# Fitting a minibinder to an IstB-like ATP-binding domain

A tryptophan on a helix near the start of the chain was the landmark of this site, which also included several arginines and a β-strand. The target was an IstB-like ATP-binding domain-containing protein from Streptosporangiales, possibly a single domain of it, and the binder had 69 residues. All structures and outcomes here came from computed predictions, not measurements.

Target sequence: MITPLDDWQDQRRLRRLAEFQARRPLLLRHKGPLRDEIAEWGSRLFDGTARTMVLVGGTGTTKTWSLWEVLERAVAAGYADTIVFATAADWQEAVGPPVDRQALRVMRRAGVLVLDDFGSTRINEWAVDCLSPVVDERWSWGRPTGITSNLEDFDEALGERAERITSRLGHEATVVVLDGADRRAAG

Starting binder: GIMVFGDDLRSLAKLVPQMHEDYEREVRDAIANGASPEEVAEIRRRWAEEFAKLRPVVRREVARAARNQ

Modelled complex:
Amino acid sequence: MITPLDDWQDQRRLRRLAEFQARRPLLLRHKGPLRDEIAEWGSRLFDGTARTMVLVGGTGTTKTWSLWEVLERAVAAGYADTIVFATAADWQEAVGPPVDRQALRVMRRAGVLVLDDFGSTRINEWAVDCLSPVVDERWSWGRPTGITSNLEDFDEALGERAERITSRLGHEATVVVLDGADRRAAG
Amino acid sequence: GIMVFGDDLRSLAKLVPQMHEDYEREVRDAIANGASPEEVAEIRRRWAEEFAKLRPVVRREVARAARNQ
């Protein structure tokens, strides 16, 4: 017999999965293989040992697909903390002016933060300065962050402060190079 | 726009009183059907285990909500 608490947890998992699937961009809903390194990072969300994962290289949507896929699998398996998706443009909007203090708090404290397509938009120095407290908090509490970017764009987007921020995001990081458009991604 | 998943505090707030109501109903029904004091005590022990499982879930969700304020 399922208890009320067990039923609630199962219904929560199903509700969260349905919400995640409904908001997953249509072009990213294809099925395909997930790189072992990325799947391993996903499993580490459950024992608290996942740290930063950076997906670089490749063409098309493979990096972004991989983050949606690994996180959908985590939600389906019962991952219970918050997941936040933000692009560099979302970040720049949040830092304002006016500053969106709630958005910044959410990004500092989410169970998983995704910084998607980071480096596709040049980030001004004010936005980089506001990023440091978010990076510092997530690093200090061991909160996993997933990043998709090109290597060149990532360094350029951060500017002169890149070394400090990159060092903290890279502490115990999993770096996955997706170095080829794969004609067989569906197989 | 920033997308946020996993805010479940409202549904947890409904679960807690539901579990208390289910507990009290089971005890009342057992007494009304002639249950012995030992049978009622067993019902209470079983629910104590369920409330003990609930406690860390509530703590986590409250802490999660506090992080988002």

Every mutation was made in the binder, and each variant was compared with the running best, initially the starting design.

## The paired strands and their charged surroundings

The first variant combined Phe5Trp, Asp8Ile and Arg67Glu. Binder Phe5 had paired its backbone with target Ile83 and nestled among aromatic target residues, while binder Asp8 and Arg67 had formed salt bridges with target Arg15 and Asp81, respectively. Predicted engagement of the target waned sharply. No reliable pose emerged, perhaps because a larger ring arrived just as both charge pairs were removed.

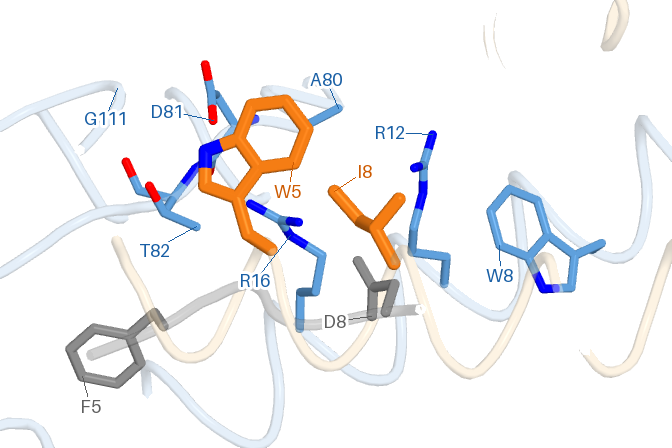
Phe5Trp and Asp8Ile are overlaid on the earlier pose near target Trp8, Arg12 and Arg16, with old side chains gray, new ones orange and target residues blue. The close-ups each come from a single predicted structure, whose polar contacts are dashed; some don't hold up in repeat predictions, and the text doesn't count them.

Val4Thr, Val57Ile and Arg67Met changed residues that had touched target Val84, target Leu5 and Trp8, and target Asp81 and Arg109, respectively. Given these mutations, the model expected greatly diminished binding. It could not place the binder with confidence. Methionine cannot form a salt bridge, which offered one possible cause.

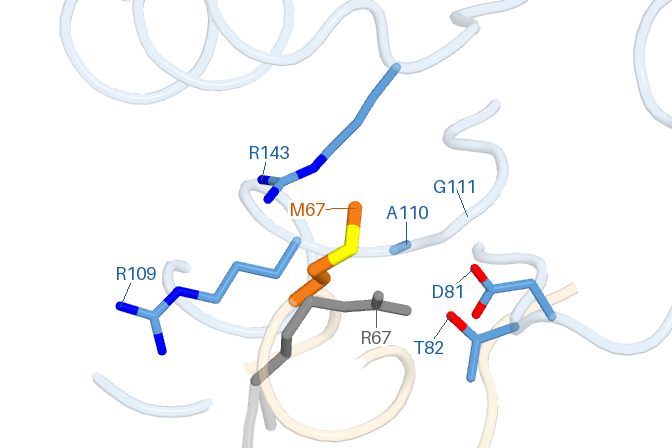
Arg67Met is overlaid on the earlier pose near target Asp81 and Arg109.

Val4Ile enlarged the side chain beside target Val84, and Leu15Ala shortened one that had rested on target Pro4, Leu5 and Trp8. The pair was expected to lower affinity. The pose was uncertain, but alanine probably left that hydrophobic patch poorly covered.

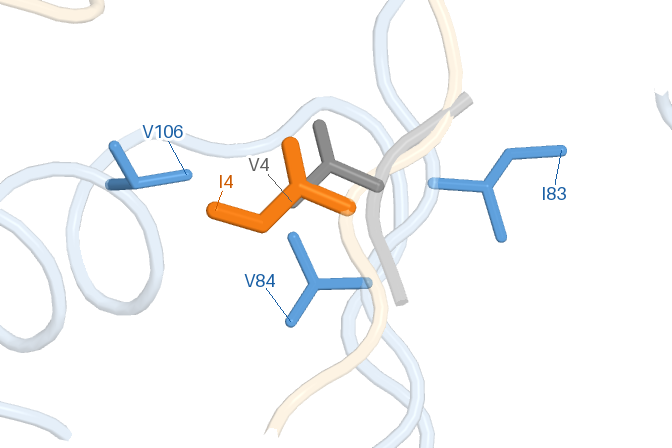
Val4Ile is shown with target Ile83, Val84 and Val106.

## The tryptophan helix and the neighboring strand

Leu15Phe put an aromatic ring at the position facing target Pro4, Leu5 and Trp8, while Asn33Ser changed a residue with no lasting target contact. Predicted engagement intensified greatly, and this variant became the running best. Binder Phe15 kept the same partners. Elsewhere, binder Asp7 gained a salt bridge to target Arg12, and binder Asp8 lost its bridge to target Arg15. Fuller coverage of the patch by the broad ring was the likeliest explanation, although neither mutation was tested alone.

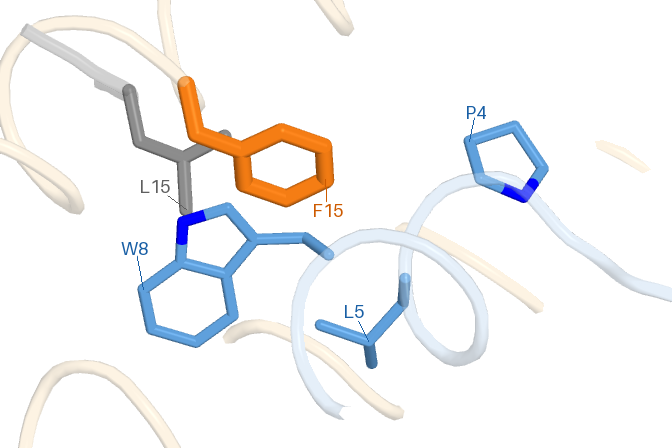
Leu15Phe is shown with target Pro4, Leu5 and Trp8.

On this new background, Phe5Asn replaced the ring lying against target Phe20 and Ile83, and Glu61Lys reversed a charge paired with target Arg12. The model expected much weaker binding and found no dependable pose. Lost hydrophobic burial and repulsion from the arginine could both have contributed.

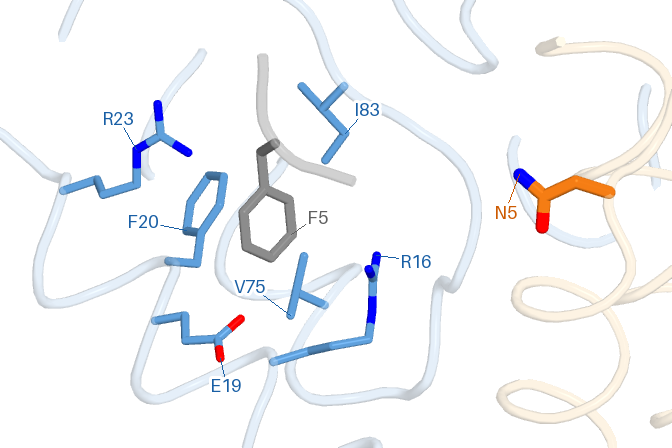
Phe5Asn is overlaid on the earlier pose near target Phe20, Val75 and Ile83.

Ser11His, Glu50Thr and Gln69Asp altered residues that had hydrogen-bonded to target Trp8, Thr3 and Arg105, respectively, the last through the binder's backbone. Together they were expected to lower affinity substantially. With no trustworthy pose, the cause remained open.

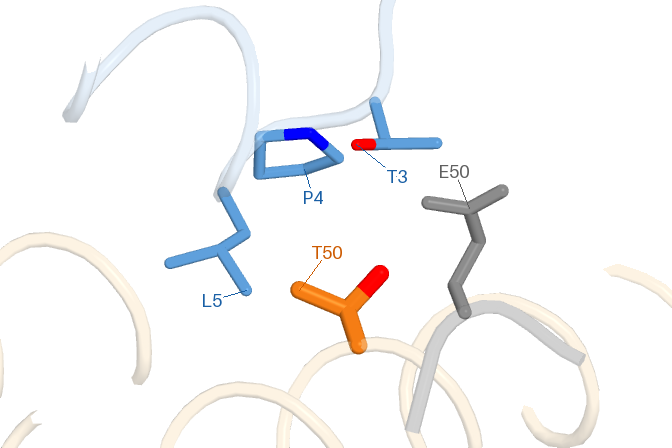
Glu50Thr is shown with target Thr3, Pro4 and Leu5.

Met3Phe came with Trp47Phe and Lys53Val. Binder Met3 had paired its backbone with target Phe85 and leaned on target Arg23 and Trp68. Binder Trp47 had touched target Pro4, and binder Lys53 had grazed target Leu5. Modelled engagement fell steeply. The placement was unresolved, though a rigid ring may have suited the strand less well than flexible methionine.

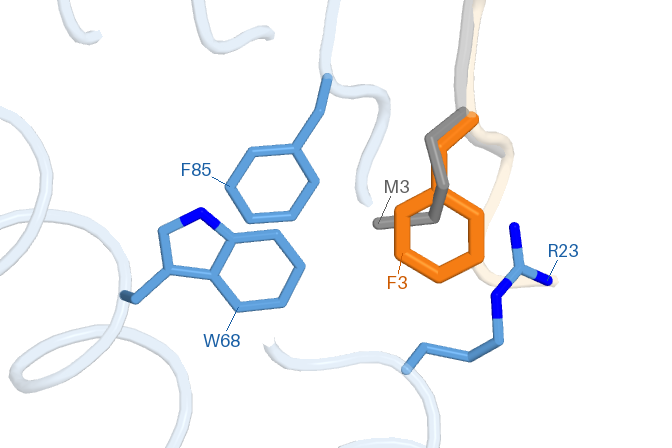
Met3Phe is shown with target Arg23, Trp68 and Phe85.

Gly1Pro, Ser11Asp and Arg64Lys changed residues that had made a backbone hydrogen bond to target Asp90, a hydrogen bond to target Trp8 and a salt bridge to target Asp81, respectively. The model expected diminished binding. Binder Asp11 gained a salt bridge to target Arg15, but binder Lys64 no longer bridged to target Asp81 and sat near target Arg12 and Arg16. That crowding of positive charge may have outweighed the gain.

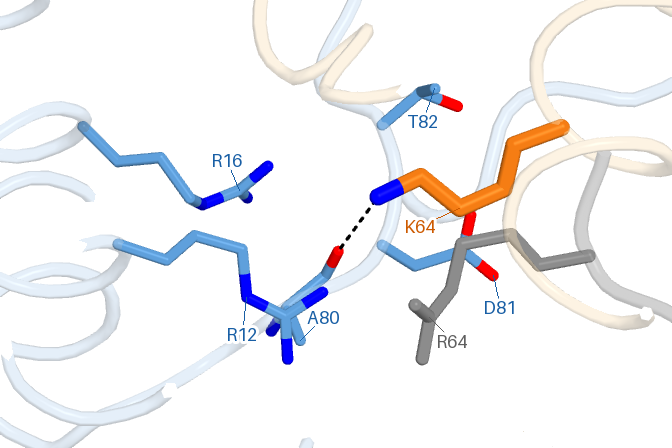
Arg64Lys is shown with target Arg12, Arg16 and Asp81.

Met3Phe, at the position against target Arg23, Trp68 and Phe85, was next paired with Ser11Glu, which replaced the serine bonded to target Trp8. The pair was expected to lower affinity markedly. Binder Phe3 retained methionine's partners, but binder Glu11 only brushed the target, and binder Asp7 lost its bridges to target Arg12 and Arg15. The damage may therefore have arisen around the binder's loop, although a poorly fitting ring could not be excluded.

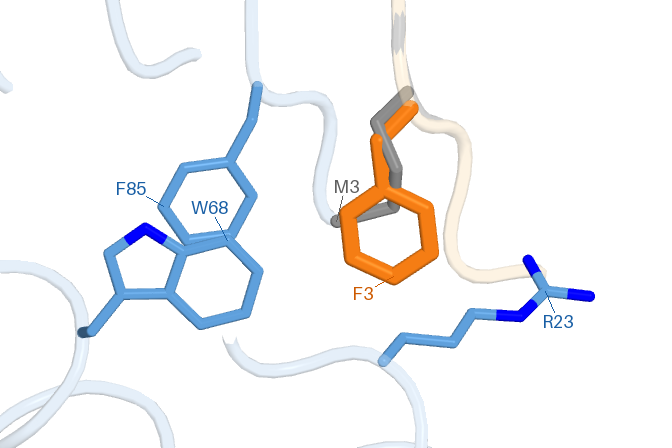
Met3Phe appears beside target Arg23, Trp68 and Phe85.

## The arginine-rich rim and the flanks of the site

Asp8Gly, Ser11Pro and Asn68Leu came together. Binder Asp8 had no persistent contact by then, while binder Ser11 and Asn68 had hydrogen-bonded to target Trp8 and Thr82, respectively. Predicted engagement intensified, and all three mutations entered the running best. Binder Leu68 lay against target Thr82 and Arg109, whereas binder Gly8 and Pro11 made only glancing contact. Binder Asp7 traded its bridge to target Arg15 for one to target Arg16. Leucine packing along an arginine's nonpolar stem could have helped, as could a reshaped loop.

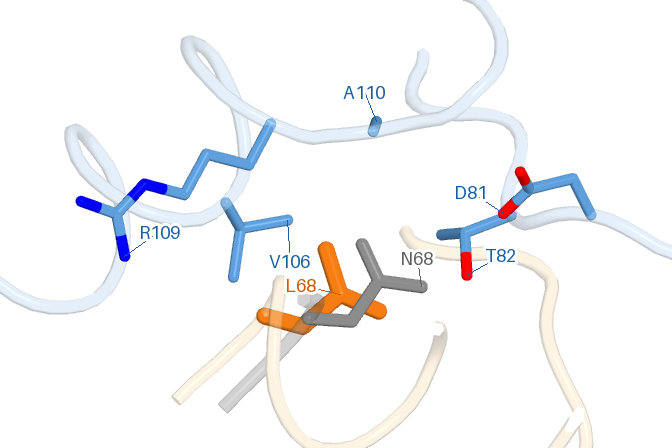
Asn68Leu is shown with target Thr82, Val106 and Arg109.

Glu50Gly, Arg64Ala and Gln69Ser trimmed residues that had engaged target Thr3 and Pro4, target Ala80 and Asp81, and target Arg105, respectively. The model expected greatly diminished binding. The replacements scarcely reached the target, and binder Asp7 lost its salt bridges. New contacts along the binder's first helix apparently could not repay these losses.

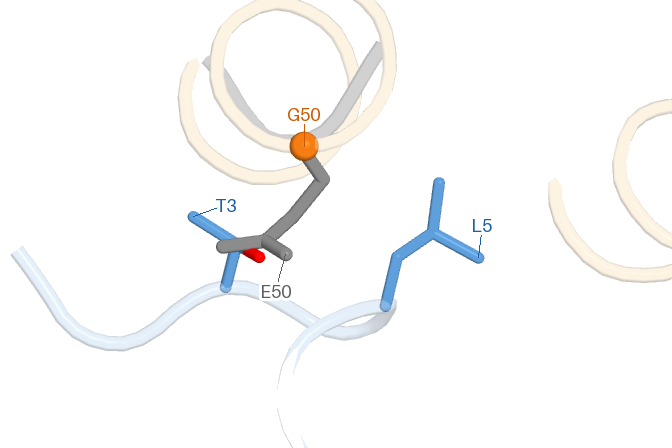
Glu50Gly is shown near target Thr3 and Leu5, with the old binder laid onto the new pose.

Ile2Val shortened a side chain seated among target Val84, Ala86, Asp90, Ala103 and Met107. It came with Glu50Val, facing target Thr3 and Pro4, and Leu68Met, facing target Thr82 and Arg109. These mutations were expected to lower affinity. Binder Val2 reached only target Ala103 and Met107, and binder Val50 lost the hydrogen bond to target Thr3. Those losses probably outweighed the wider reach of binder Met68 to target Val106 and Ala110.

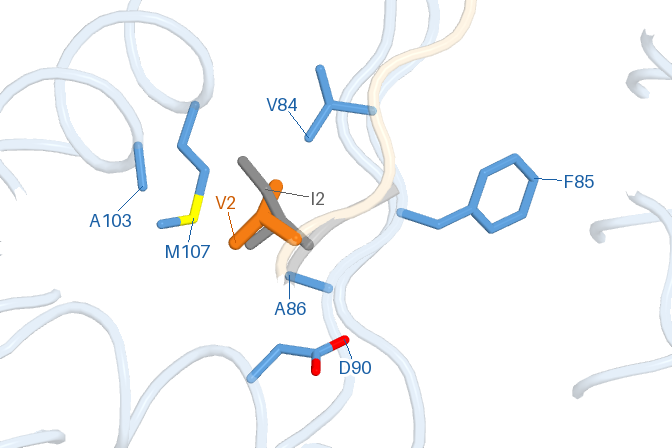
Ile2Val is shown with target Val84, Ala86, Ala103 and Met107.

Met3Gly, Lys53Asn and Glu61Ile changed a residue lying on target Trp68 and Phe85, one skimming target Leu5, and one salt-bridged to target Arg12. Computed engagement waned sharply, and no credible pose remained. Glycine offers no side chain for packing and tends to destabilize strands, which may have compounded the loss of the acid.

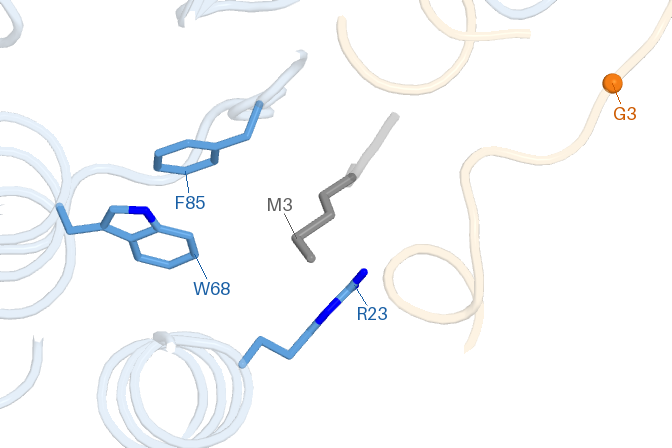
Met3Gly is overlaid on the earlier pose near target Arg23, Trp68 and Phe85.

Asp7Gly and Glu61Lys replaced acids that had both paired with target Arg12, the aspartate also reaching target Arg16. The model expected far weaker binding and could not settle on a placement. The likely problem was that these arginines lost their counter-charges and faced a lysine instead.

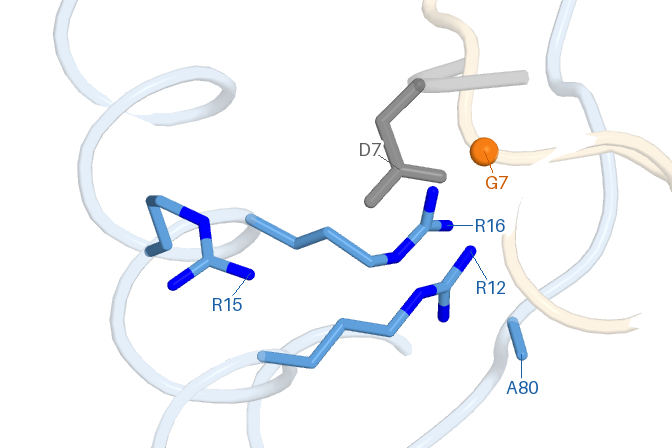
Asp7Gly is shown with target Arg12, Arg15 and Arg16.

## The hydrophobic patches and the binder's loop

Phe15Met, Val57Leu and Leu68Val exchanged one nonpolar residue for another at each position. Binder Phe15 had covered target Pro4, Leu5 and Trp8, binder Val57 had grazed the same helix, and binder Leu68 had met target Thr82 and Arg109. The set was expected to lower affinity greatly. Binder Leu57 settled against target Leu5 and Trp8, but binder Met15 kept only target Trp8, and binder Val68 only target Arg109. Shape and reach seemed to matter beyond hydrophobicity alone.

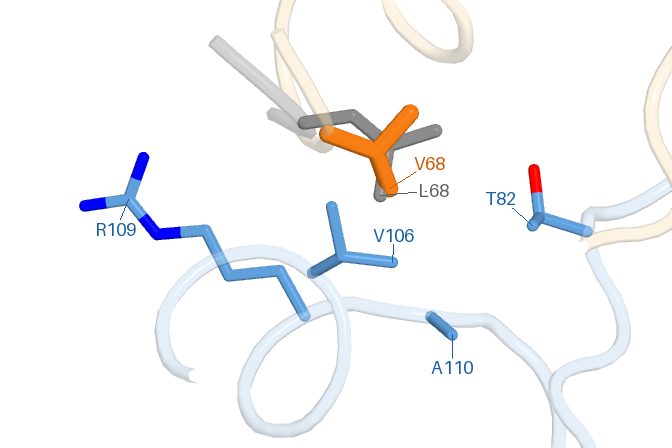
Leu68Val is shown with target Thr82, Val106 and Arg109.

Phe15Tyr added a hydroxyl to the ring on target Pro4, Leu5 and Trp8, while Lys53Arg and Leu54Val changed residues lightly touching target Leu5. Predicted engagement dropped steeply. Binder Arg53 reached target Thr3 and binder Val54 met target Leu5, but binder Tyr15 retained only target Trp8, and binder Trp47 left target Pro4. The polar hydroxyl may have been hard to accommodate in this nonpolar patch.

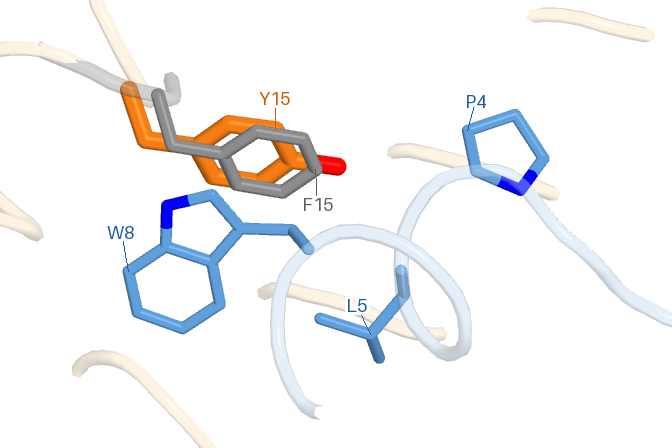
Phe15Tyr is shown with target Pro4, Leu5 and Trp8.

Ile2Leu, Asp7Gly and Phe15Tyr altered the residue between target Val84 and Met107, the acid bridging target Arg12 and Arg16, and the ring on the tryptophan helix. The model expected severely diminished binding. Binder Leu2 preserved most of its packing, but binder Gly7 made no salt bridges, and binder Tyr15 again held only target Trp8. The latter two mutations were thus the more plausible causes.

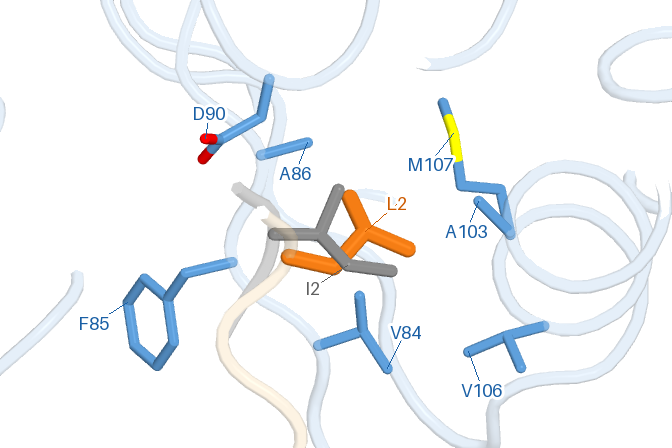
Ile2Leu is shown with target Val84, Ala103, Val106 and Met107.

Met3Glu put a charge where methionine had met target Trp68 and Phe85, and Asp7Glu lengthened the acid paired with target Arg12 and Arg16. The pair was expected to lower affinity drastically. No reliable pose was found, but burying a carboxylate against aromatic rings would probably have been costly.

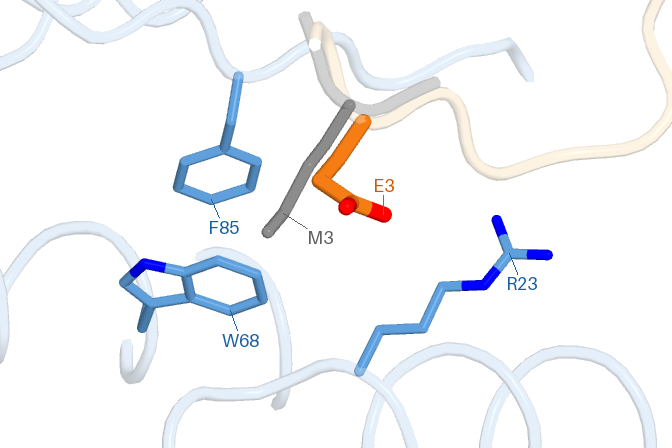
Met3Glu is shown with target Arg23, Trp68 and Phe85.

## The interface as a whole

The overall best design carried Leu15Phe and Asn33Ser together with Asp8Gly, Ser11Pro and Asn68Leu. It had a confidently modelled interface and was predicted to bind far better than the starting design.

Final binder: GIMVFGDGLRPLAKFVPQMHEDYEREVRDAIASGASPEEVAEIRRRWAEEFAKLRPVVRREVARAARLQ

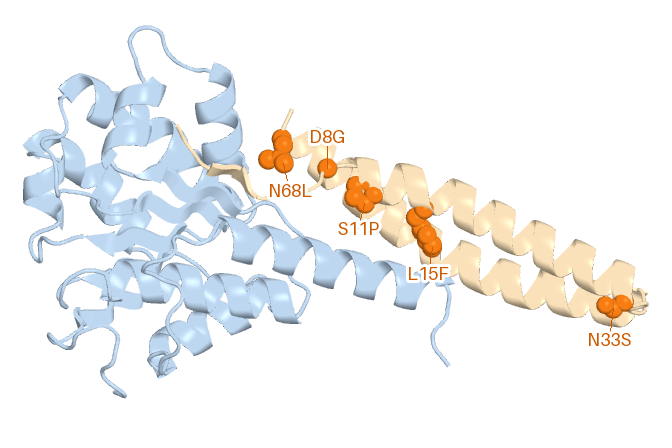
The whole final complex is shown with the target pale blue, the binder pale orange and the side chains that differ from the start as orange spheres.

Because mutations always came in groups, the preferences at single positions remained inferences. The predictions favored a binder strand paired with target Ile83 and Phe85 and carrying hydrophobic side chains, namely binder Ile2, Met3, Val4 and Phe5. Over target Pro4, Leu5 and Trp8, they favored the broad nonpolar ring of binder Phe15, supported by binder Leu12 and Trp47. Against target Thr82 and Arg109, they favored a side chain with the reach of binder Leu68.

Around this packing, the predictions favored complementary polar groups: binder Asp7 and Glu61 at the target's Arg12 and Arg16 cluster, binder Arg64 and Arg67 beside target Asp81, and binder Glu50 hydrogen-bonded to target Thr3. They disfavored variants that removed or reversed those charges, put polar residues or glycine in the binder's strand, enlarged its side chains, or placed alanine, methionine or tyrosine at binder position 15.